# Side-chain preferences of a minibinder against a DUF1232 domain-containing protein

The target, a bacterial DUF1232 domain-containing protein, has the sequence MLKALGEQLKLLSADPQNHYTSAIRQLTGPREAVRYGQPLRQMILALPKMIAQLRHWSNESGLPIRVRRIHVFALDYLYNPTDFLPANDSGFFRYLDDAYLIARIYLQTLQEKDSSGFKNQCDDPDIEKQAPKWIDLARRLLPRETLKIDKLVDNVAQNK

The starting binder, a helical minibinder of 63 residues, has the sequence HREEIRSILVKMINATPETEVKVYKDAREVVEAILKSGDLSDIERELLEILLEFVNNYLDAVE

Predicted starting complex, target first:
């Protein structure tokens, strides 16, 4: 039910004034920009679907406290975003850290469900397949920023 | 609104099993009041509606 977020992401992605491509080039140089730009655009556009999946999992009974904490943290981050990204004040690129955080929590939730003995149940198998690749590319592109996000998630998950 | 929401989310993240029910009940009251006030962007409203649903599902399961 994330219609407004989905519409905003589509609008920003299509805006000819958005600085996403130039932001990627600034970080990678022009030769590598193709390798990062399209897959990470796909990650950002998948953000509503990933949040919808986290919402679905959060409504299941017996959610472990560790998983509940990181899902609450995801909502905290989305509602009150911390800007780790360089030189981004308005565009599609600004959602990259939100998308990374959500993809990171998405995979951790799948791993937690698998280790509890239930079948791996994902409503969108393309996202499950792509998320590890997205995370790898984001870590290569923004190693300091993604490390900070990973530490935040780990700290929340470890909280007693 | 943002500081108030941030405060309840931090309390929810740090809740213990002994405090969790009270923390979630307090969160429900705050989120319901903010949703009723109506001064939210559409995206903020969507996120708070997800939070309220999460809180209500938790409280329904423990009551």
């Amino acid at each position: 039910m994330l219609k407004a977020l989905g519409e905003q992401l589509k609008l920003l992605s299509a805006d000819p004034q958005n600085h996403y491509t130039s932001a990627i080039r600034q970080l990678t140089g022009p030769r590598e920009a193709v390798r990062y730009g399209q897959p990470l655009r796909q990650m950002i556009l998948a953000l509503p679907k990933m949040i919808a999946q986290l919402r679905h999992w959060s409504n299941e009974s017996g959610l472990p406290i560790r998983v509940r904490r990181i899902h609450v943290f995801a909502l905290d981050y989305l509602y009150n975003p911390t800007d780790f990204l360089p030189a981004n004040d308005s565009g599609f690129f600004r959602y990259l850290d939100d998308a990374y955080l959500i993809a990171r929590i998405y995979l951790q939730t799948l791993q937690e469900k698998d280790s509890s003995g239930f079948k791996n149940q994902c409503d969108d198998p393309d996202i499950e397949k792509q998320a590890p690749k997205w995370i790898d590319l984001a870590r290569r592109l923004l190693p300091r920023e993604t490390l900070k996000i990973d530490k935040l998630v780990d700290n929340v998950a470890q909280n007693k | 609104h943002r500081e108030e929401i941030r405060s309840i989310l931090v309390k929810m993240i740090n809740a213990t099993p002994e405090t969790e029910v009270k923390v979630y009940k307090d969160a429900r009251e705050v989120v319901e009041a903010i949703l009723k006030s109506g001064d939210l962007s559409d995206i903020e409203r969507e996120l708070l509606e997800i939070l309220l649903e999460f809180v209500n599902n938790y409280l329904d399961a423990v009551e």

The site is largely helical. Binder helix 1 lies along the target's Arg69 to Asn80. Helix 3 runs from the target's amino terminus, past its Leu75 and Tyr79, to its Arg55, Asn59 and Arg68, while helix 2 adds a salt bridge to that same Arg68. Every structure and binding outcome described here is a computational prediction, not a measurement.

Each step makes one or more substitutions in the incumbent, the best binder so far, and is judged against it.

## Helix 3 and the polar contacts of helix 1

Step 1 combines Leu51→Phe with Glu53→Arg, and the prediction flags a large loss of affinity. In binder helix 3, Glu53 forms a salt bridge with target Arg55, whereas arginine sets one positive charge beside another. Phe51 still packs against target Leu75, as the leucine does, but binder Ile50 loses that contact. Charge repulsion and crowding are both plausible causes, and the pair does not separate them.

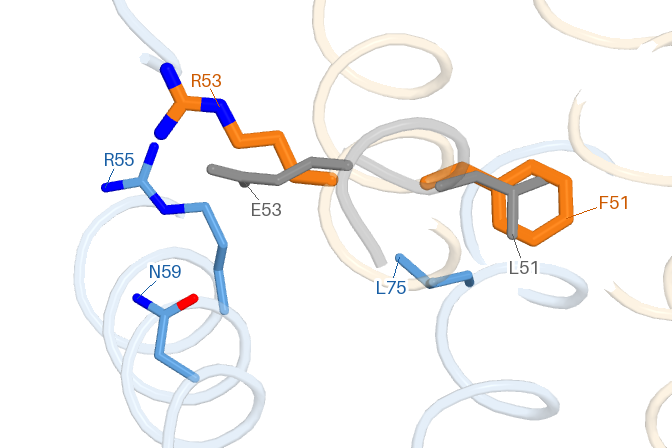
Leu51→Phe and Glu53→Arg, with old side chains in gray, new ones in orange, and target Arg55, Asn59 and Leu75 in blue. Throughout, dashed lines are the polar contacts of just the one model drawn; a bond that most other predictions lack is treated as absent in the text.

Step 2 makes Asn14→Glu, and one would expect this variant to bind about as tightly as the incumbent. The helix 1 asparagine hydrogen-bonds to target Asn159, which the glutamate only grazes. That bond seems to be worth little, perhaps because water can satisfy both partners equally well.

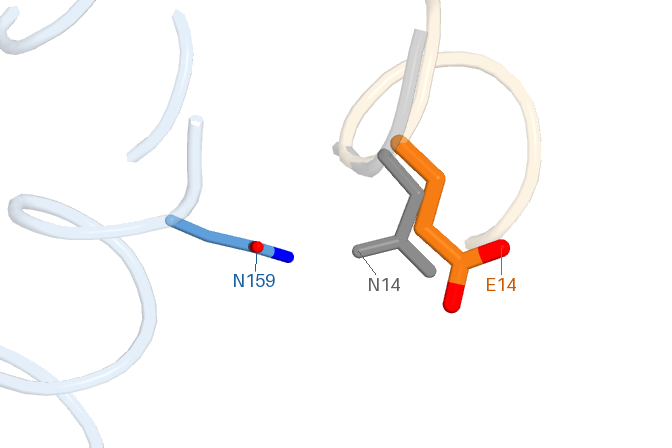
Asn14→Glu beside target Asn159.

With Arg2→Ser, in step 3, the binder's predicted grip is about the same. Arg2, at the start of helix 1, rests against target Tyr79, while the short serine only brushes that ring and target Asn80. A long side chain appears unnecessary here.

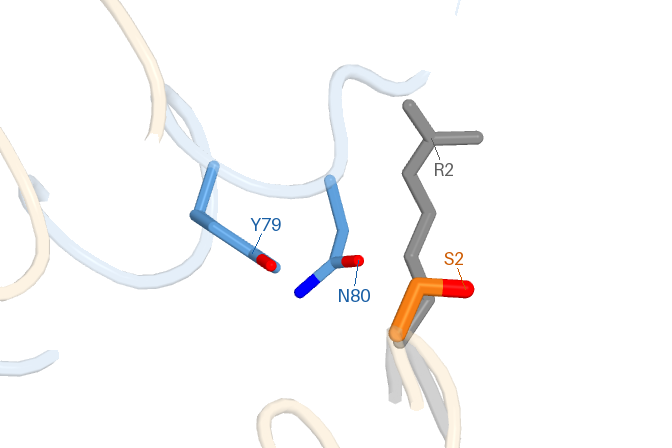
Arg2→Ser with target Tyr79 and Asn80.

Step 4, Arg6→Lys, registers as probably neutral for affinity. The arginine, in helix 1, lies against target Asp76 and Asn80 and forms a salt bridge with the aspartate. Lysine retains the positive charge but only the Asn80 contact, suggesting that the bridge is dispensable.

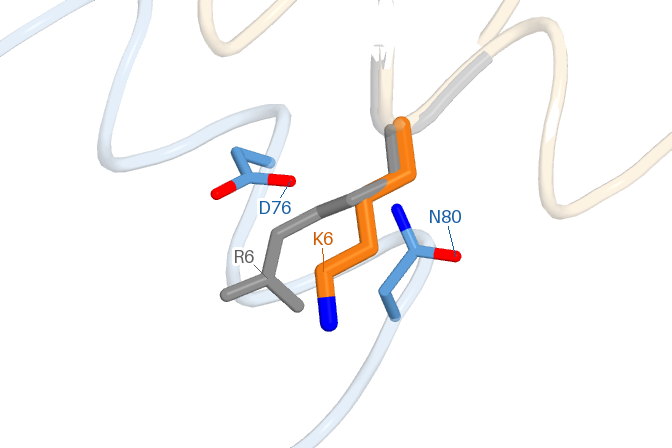
Arg6→Lys with target Asp76 and Asn80.

## The target's amino terminus and Tyr79

Step 5 introduces Glu46→Leu, which one would expect to weaken binding. From helix 3, Glu46 packs against target Leu2 and Ala4 and hydrogen-bonds to the backbone of target Lys3, Ala4 and Leu5, as suits a carboxylate near the start of a helix. Leucine makes none of these bonds and touches only target Met1 and Leu2. Binder Ile43 also loses target Ala4 and Gln8, and binder Ile50 loses target Leu2, so the branched side chain may fit this corner poorly.

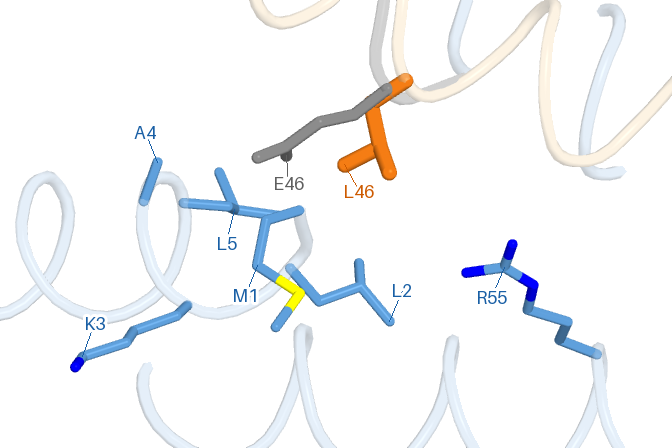
Glu46→Leu with target Met1 to Leu5 and Arg55.

With Leu48→Ile, in step 6, the modelled hold on the target is essentially unchanged. Both isomers pack from helix 3 against target Tyr79, and binder Leu9 picks up target Leu75. Either aliphatic shape seems to serve against the ring.

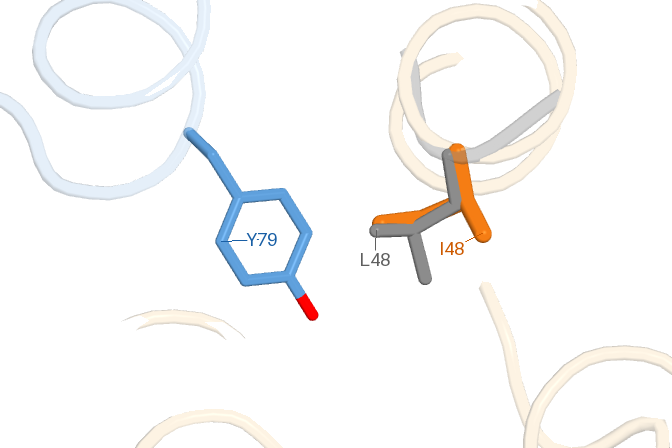
Leu48→Ile against target Tyr79.

Step 7 pairs Ile43→Leu with Glu46→Trp, and the model points to a steep fall in affinity. Ile43, early in helix 3, packs against target Ala4, Leu5 and Gln8, whereas leucine finds no lasting partner. Tryptophan trades the glutamate's backbone hydrogen bonds for contact with target Met1, Leu2, Leu5 and Ile51. The new hydrophobic contact evidently fails to compensate, although neither substitution can be blamed alone.

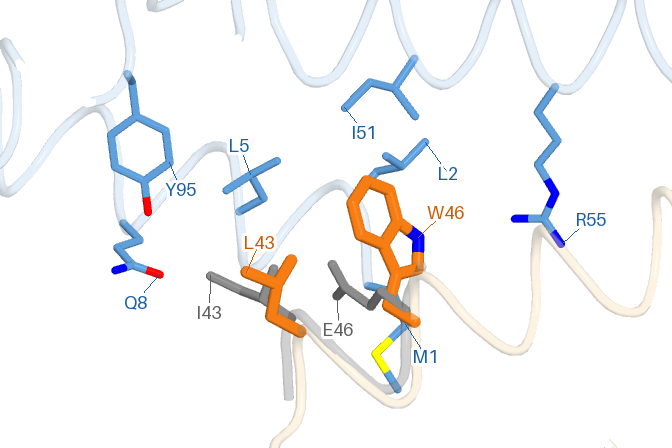
Ile43→Leu and Glu46→Trp among target Met1, Leu2, Leu5, Gln8, Ile51, Arg55 and Tyr95.

Step 8 tests Arg2→Leu, and one would expect far weaker binding. Leucine packs against target Tyr79 as arginine does. Binder Glu44 stops packing on that residue, though it and binder Leu48 gain backbone hydrogen bonds to it. These changes do not explain so large a loss. Since serine is tolerated, the end of helix 1 may simply prefer a polar residue.

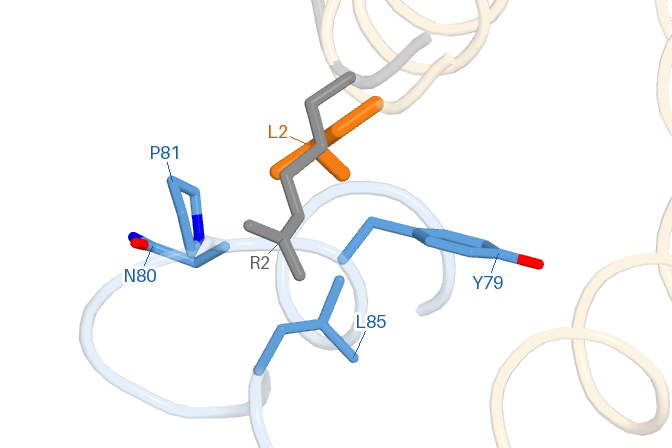
Arg2→Leu near target Tyr79, Asn80, Pro81 and Leu85.

With Glu46→Met, in step 9, the binder is predicted to grip about as well as the incumbent. Methionine gives up the backbone hydrogen bonds and packs against target Met1, Leu2 and Leu5. Binder Glu49 gains target Met1, while binder Ile43 loses its contacts. The bonds are therefore not essential. Glutamate and methionine are both long and flexible and both reach target Leu5, which may be what separates them from leucine.

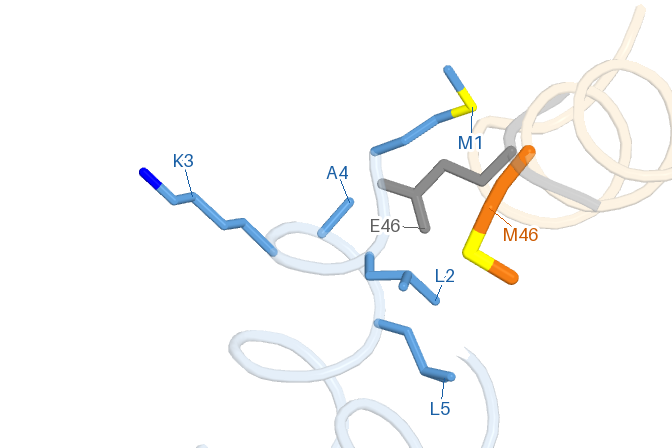
Glu46→Met with target Met1 to Leu5.

## The surface around target Leu75 and Asn59

Step 10 joins Leu47→Phe to Asn57→Tyr, and the computed result is a large drop in affinity. Both lie in helix 3. Phe47 keeps the leucine's partners, target Leu78 and Tyr79, but binder Glu44 loses target Tyr79 and binder Ile50 loses target Leu75. Tyr57 replaces a hydrogen bond to target Asn59 with bonds to the backbone of target Asn59, Glu60 and Ser61. Either ring might be too bulky for its place.

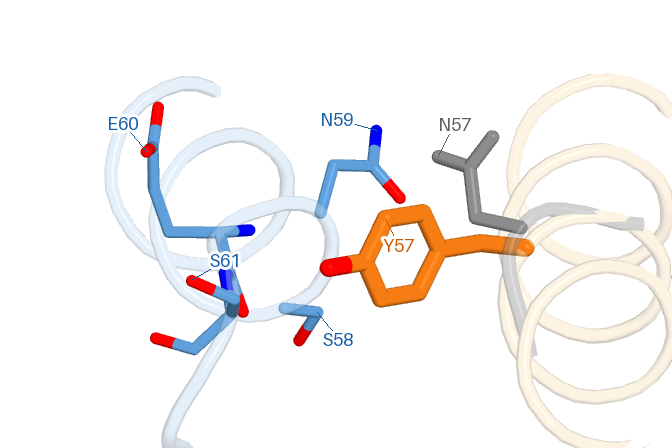
Asn57→Tyr with target Ser58, Asn59, Glu60 and Ser61.

Step 11 makes Ala15→Gly and Phe54→Tyr, and one would expect a looser complex. Loop residue 15 hardly meets the target in either form. Phe54, in helix 3, packs against target Ser58, Arg68 and Val72, while tyrosine hydrogen-bonds to target His71 and the backbone of target Leu54 and Arg55. The binder shifts on the target, and its Arg6 loses target Asp76. Accommodating the hydroxyl may force that shift, but a more flexible glycine loop could also contribute.

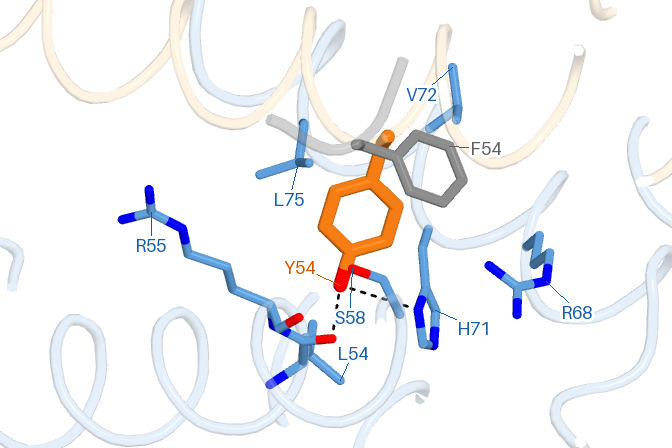
Phe54→Tyr among target Leu54, Arg55, Ser58, Arg68, His71, Val72 and Leu75.

With Glu20→Gln and Leu47→Ile, in step 12, the binder is predicted to grip the target better. The helix 2 glutamine gives up the salt bridge to target Arg68 and only skims that residue. Isoleucine keeps the packing against target Leu78 and Tyr79. Elsewhere, binder Leu9 gains target Val72 and binder Arg6 hydrogen-bonds to the backbone of target Asn80. The branched isoleucine may seat the helices better, though its share is not isolated. Both substitutions are carried forward in the new incumbent.

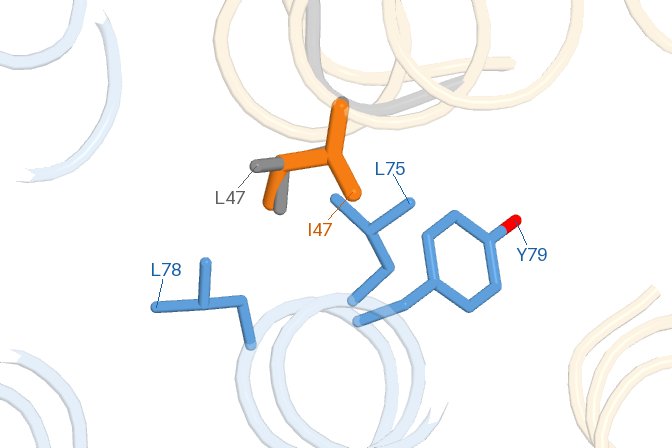
Leu47→Ile against target Leu75, Leu78 and Tyr79.

Step 13, Phe54→Trp with Tyr58→Phe, is flagged as making little difference to predicted affinity. Tryptophan packs against target Arg55, Ser58, His71, Val72 and Leu75 and hydrogen-bonds to the Arg55 backbone. One turn along helix 3, Phe58 loses the tyrosine's faint contact with target Arg68. There seems to be room for a larger ring at binder position 54, so size alone is unlikely to explain step 11.

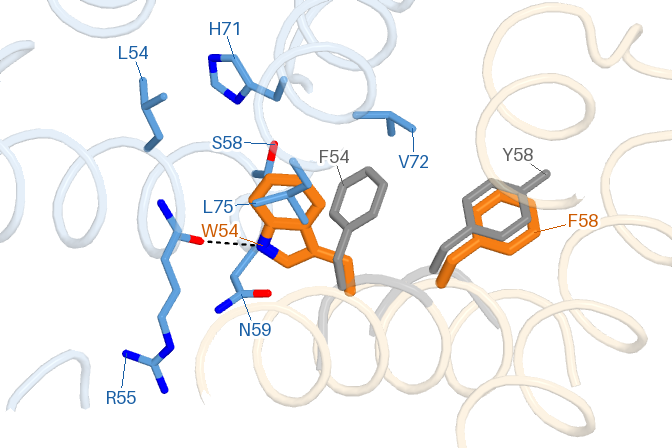
Phe54→Trp and Tyr58→Phe with target Leu54, Arg55, Ser58, Asn59, His71, Val72 and Leu75.

Step 14 introduces Leu9→Met, and one would expect this variant to bind more tightly. In the middle of helix 1, leucine touches target Val72 and Asp76. Methionine keeps both and extends to target Leu75 and Tyr79, while binder Ile47 also gains Leu75. Binder Arg6 loses its Asp76 contact and its bond to Asn80 on the target. The longer, unbranched side chain probably fills this hydrophobic patch more completely, and the variant becomes the incumbent.

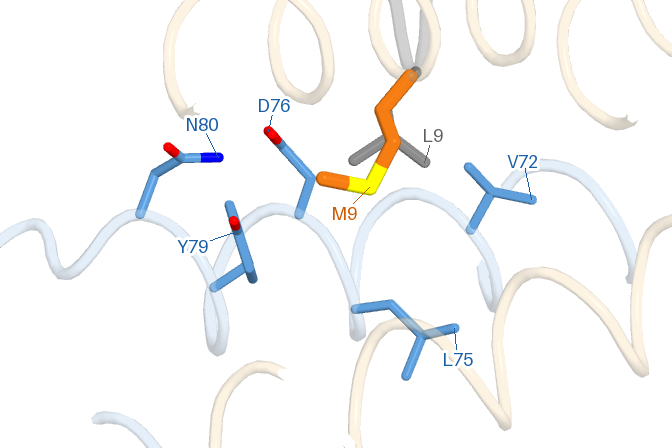
Leu9→Met with target Val72, Leu75, Asp76, Tyr79 and Asn80.

## The polar rim and the hydrophobic centre

With Arg6→His, in step 15, the binder's modelled grip is worse. Histidine exchanges the arginine's packing on target Asn80 for packing and a hydrogen bond with target Asp76. Binder Met9 loses target Tyr79, binder Arg2 loses its bond to that residue's backbone, and binder Ile13 loses target Val156. Arginine and lysine both reach Asn80, so the shorter, stiffer ring may seat helix 1 less well.

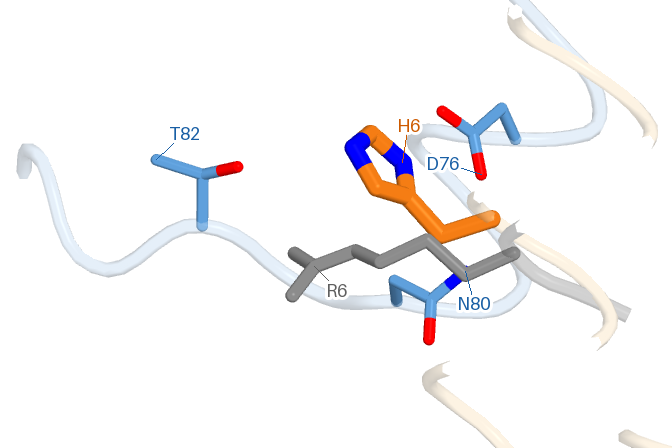
Arg6→His near target Asp76, Asn80 and Thr82.

Step 16 combines Gln20→Glu with Ile50→Val, and the prediction shows no real change in affinity. Glutamate restores the salt bridge to target Arg68 and keeps the contact with target Ile65. Valine, in helix 3, retains target Arg55 and Leu75 but exchanges target Met1 and Leu2 for Ile51. Unless the two effects cancel, both positions are tolerant, which hints that Leu47→Ile matters more in step 12.

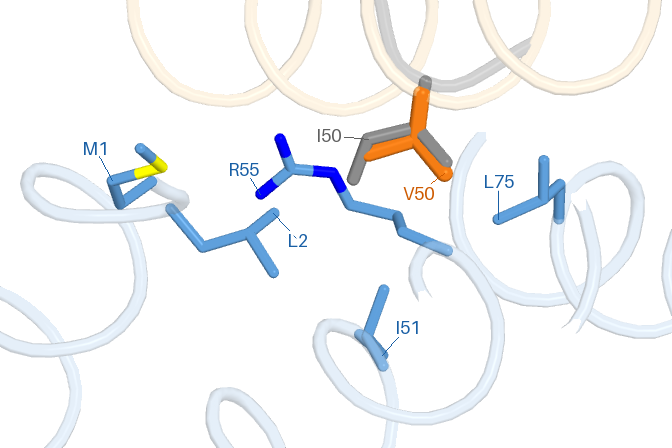
Ile50→Val with target Met1, Leu2, Ile51, Arg55 and Leu75.

Step 17 makes Arg2→Lys and Ala61→Arg, and one would expect weaker binding. Lysine stays against target Tyr79 but lacks the hydrogen bond that arginine makes to its backbone in the incumbent. Ala61, near the end of helix 3, has no stable target contact. Arginine there bonds to the backbone of target Asn59 and Glu60, but brings its charge close to target Arg68. Binder Met9 also loses target Tyr79. This step alone cannot apportion the loss.

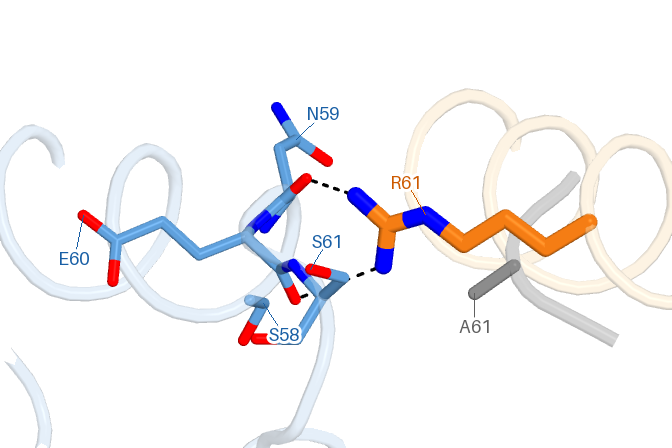
Ala61→Arg with target Ser58, Asn59, Glu60 and Ser61.

With Ala61→Arg alone, in step 18, the predicted grip is again worse. The arginine touches target Ser61 and still lies near target Arg68. Binder Met9 loses target Val72 and Tyr79, and binder Gln20 loses target Ile65. This substitution suffices for a loss without Arg2→Lys, plausibly because repulsion at the rim disturbs packing farther in.

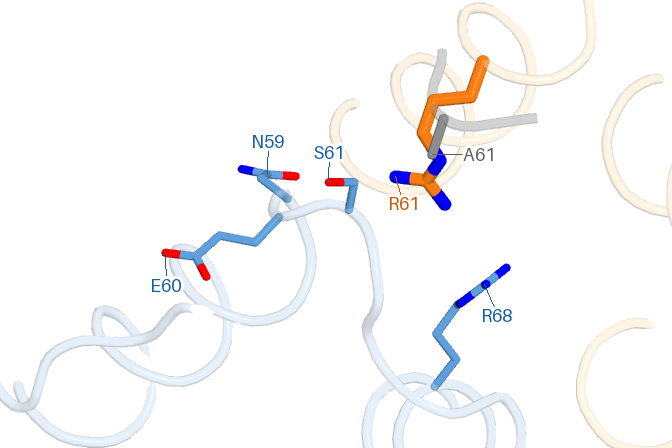
Ala61→Arg near target Asn59, Glu60, Ser61 and Arg68.

Step 19, Leu51→Ile, is flagged for a probable loss of affinity. Both side chains pack against target Leu75, but with isoleucine, binder Ile47 loses Leu75, Met9 loses target Tyr79 and Gln20 loses target Ile65. Branching near the backbone may unsettle the neighbours. Step 1, though confounded, also fits a preference for leucine's shape here.

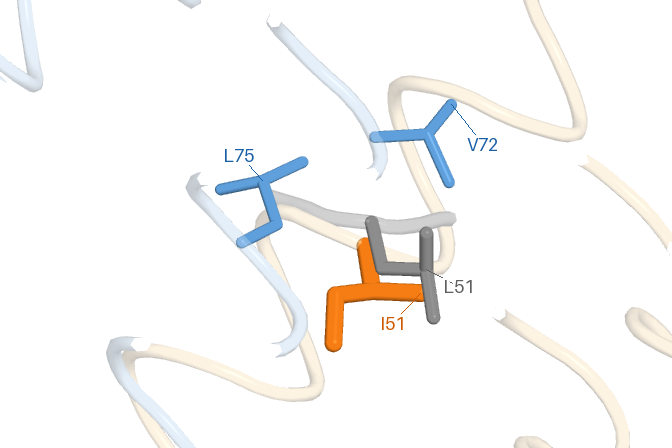
Leu51→Ile with target Val72 and Leu75.

## What the target wants from a binder

The best design is the incumbent from step 14, carrying Leu9→Met, Glu20→Gln and Leu47→Ile. Its interface is modelled with confidence, and it is predicted to bind far better than the starting design.

Its sequence is HREEIRSIMVKMINATPETQVKVYKDAREVVEAILKSGDLSDIEREILEILLEFVNNYLDAVE

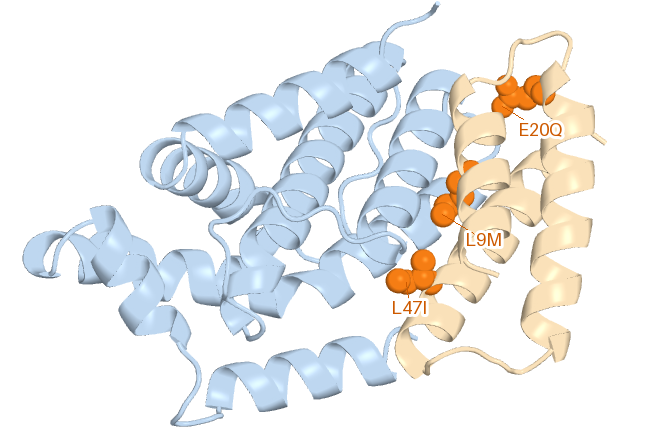
The final complex, with the target in pale blue, the binder in pale orange and side chains that differ from the start as orange spheres.

The predictions favor close hydrophobic packing over target Val72, Leu75, Leu78 and Tyr79. On the binder this means a long, flexible methionine at position 9, leucine at 51 and probably isoleucine at 47, supported by Ile5, Met12 and Ile13. The contact between binder Met9 and target Tyr79 disappears in every later variant predicted to bind more weakly. Binder position 48 accepts leucine or isoleucine, 50 appears to accept isoleucine or valine, and 54 phenylalanine or tryptophan.

At the edges of the binder's interface, the predictions favor glutamate or methionine at 46, arginine or lysine at 6, and a polar residue such as arginine or serine at 2. Glu53 complements target Arg55 and is reasonable to keep. The hydrogen bond from position 14 and the salt bridges from 6 and 20 appear expendable.

They disfavor leucine at binder positions 2 and 46, histidine at 6, isoleucine at 51, and arginine at 61, close to target Arg68. Leu43, Trp46, Phe47, Phe51, Arg53, Tyr57, Gly15 and Tyr54 occur in the binder only within unfavorable pairs, so they warrant caution without being individually excluded.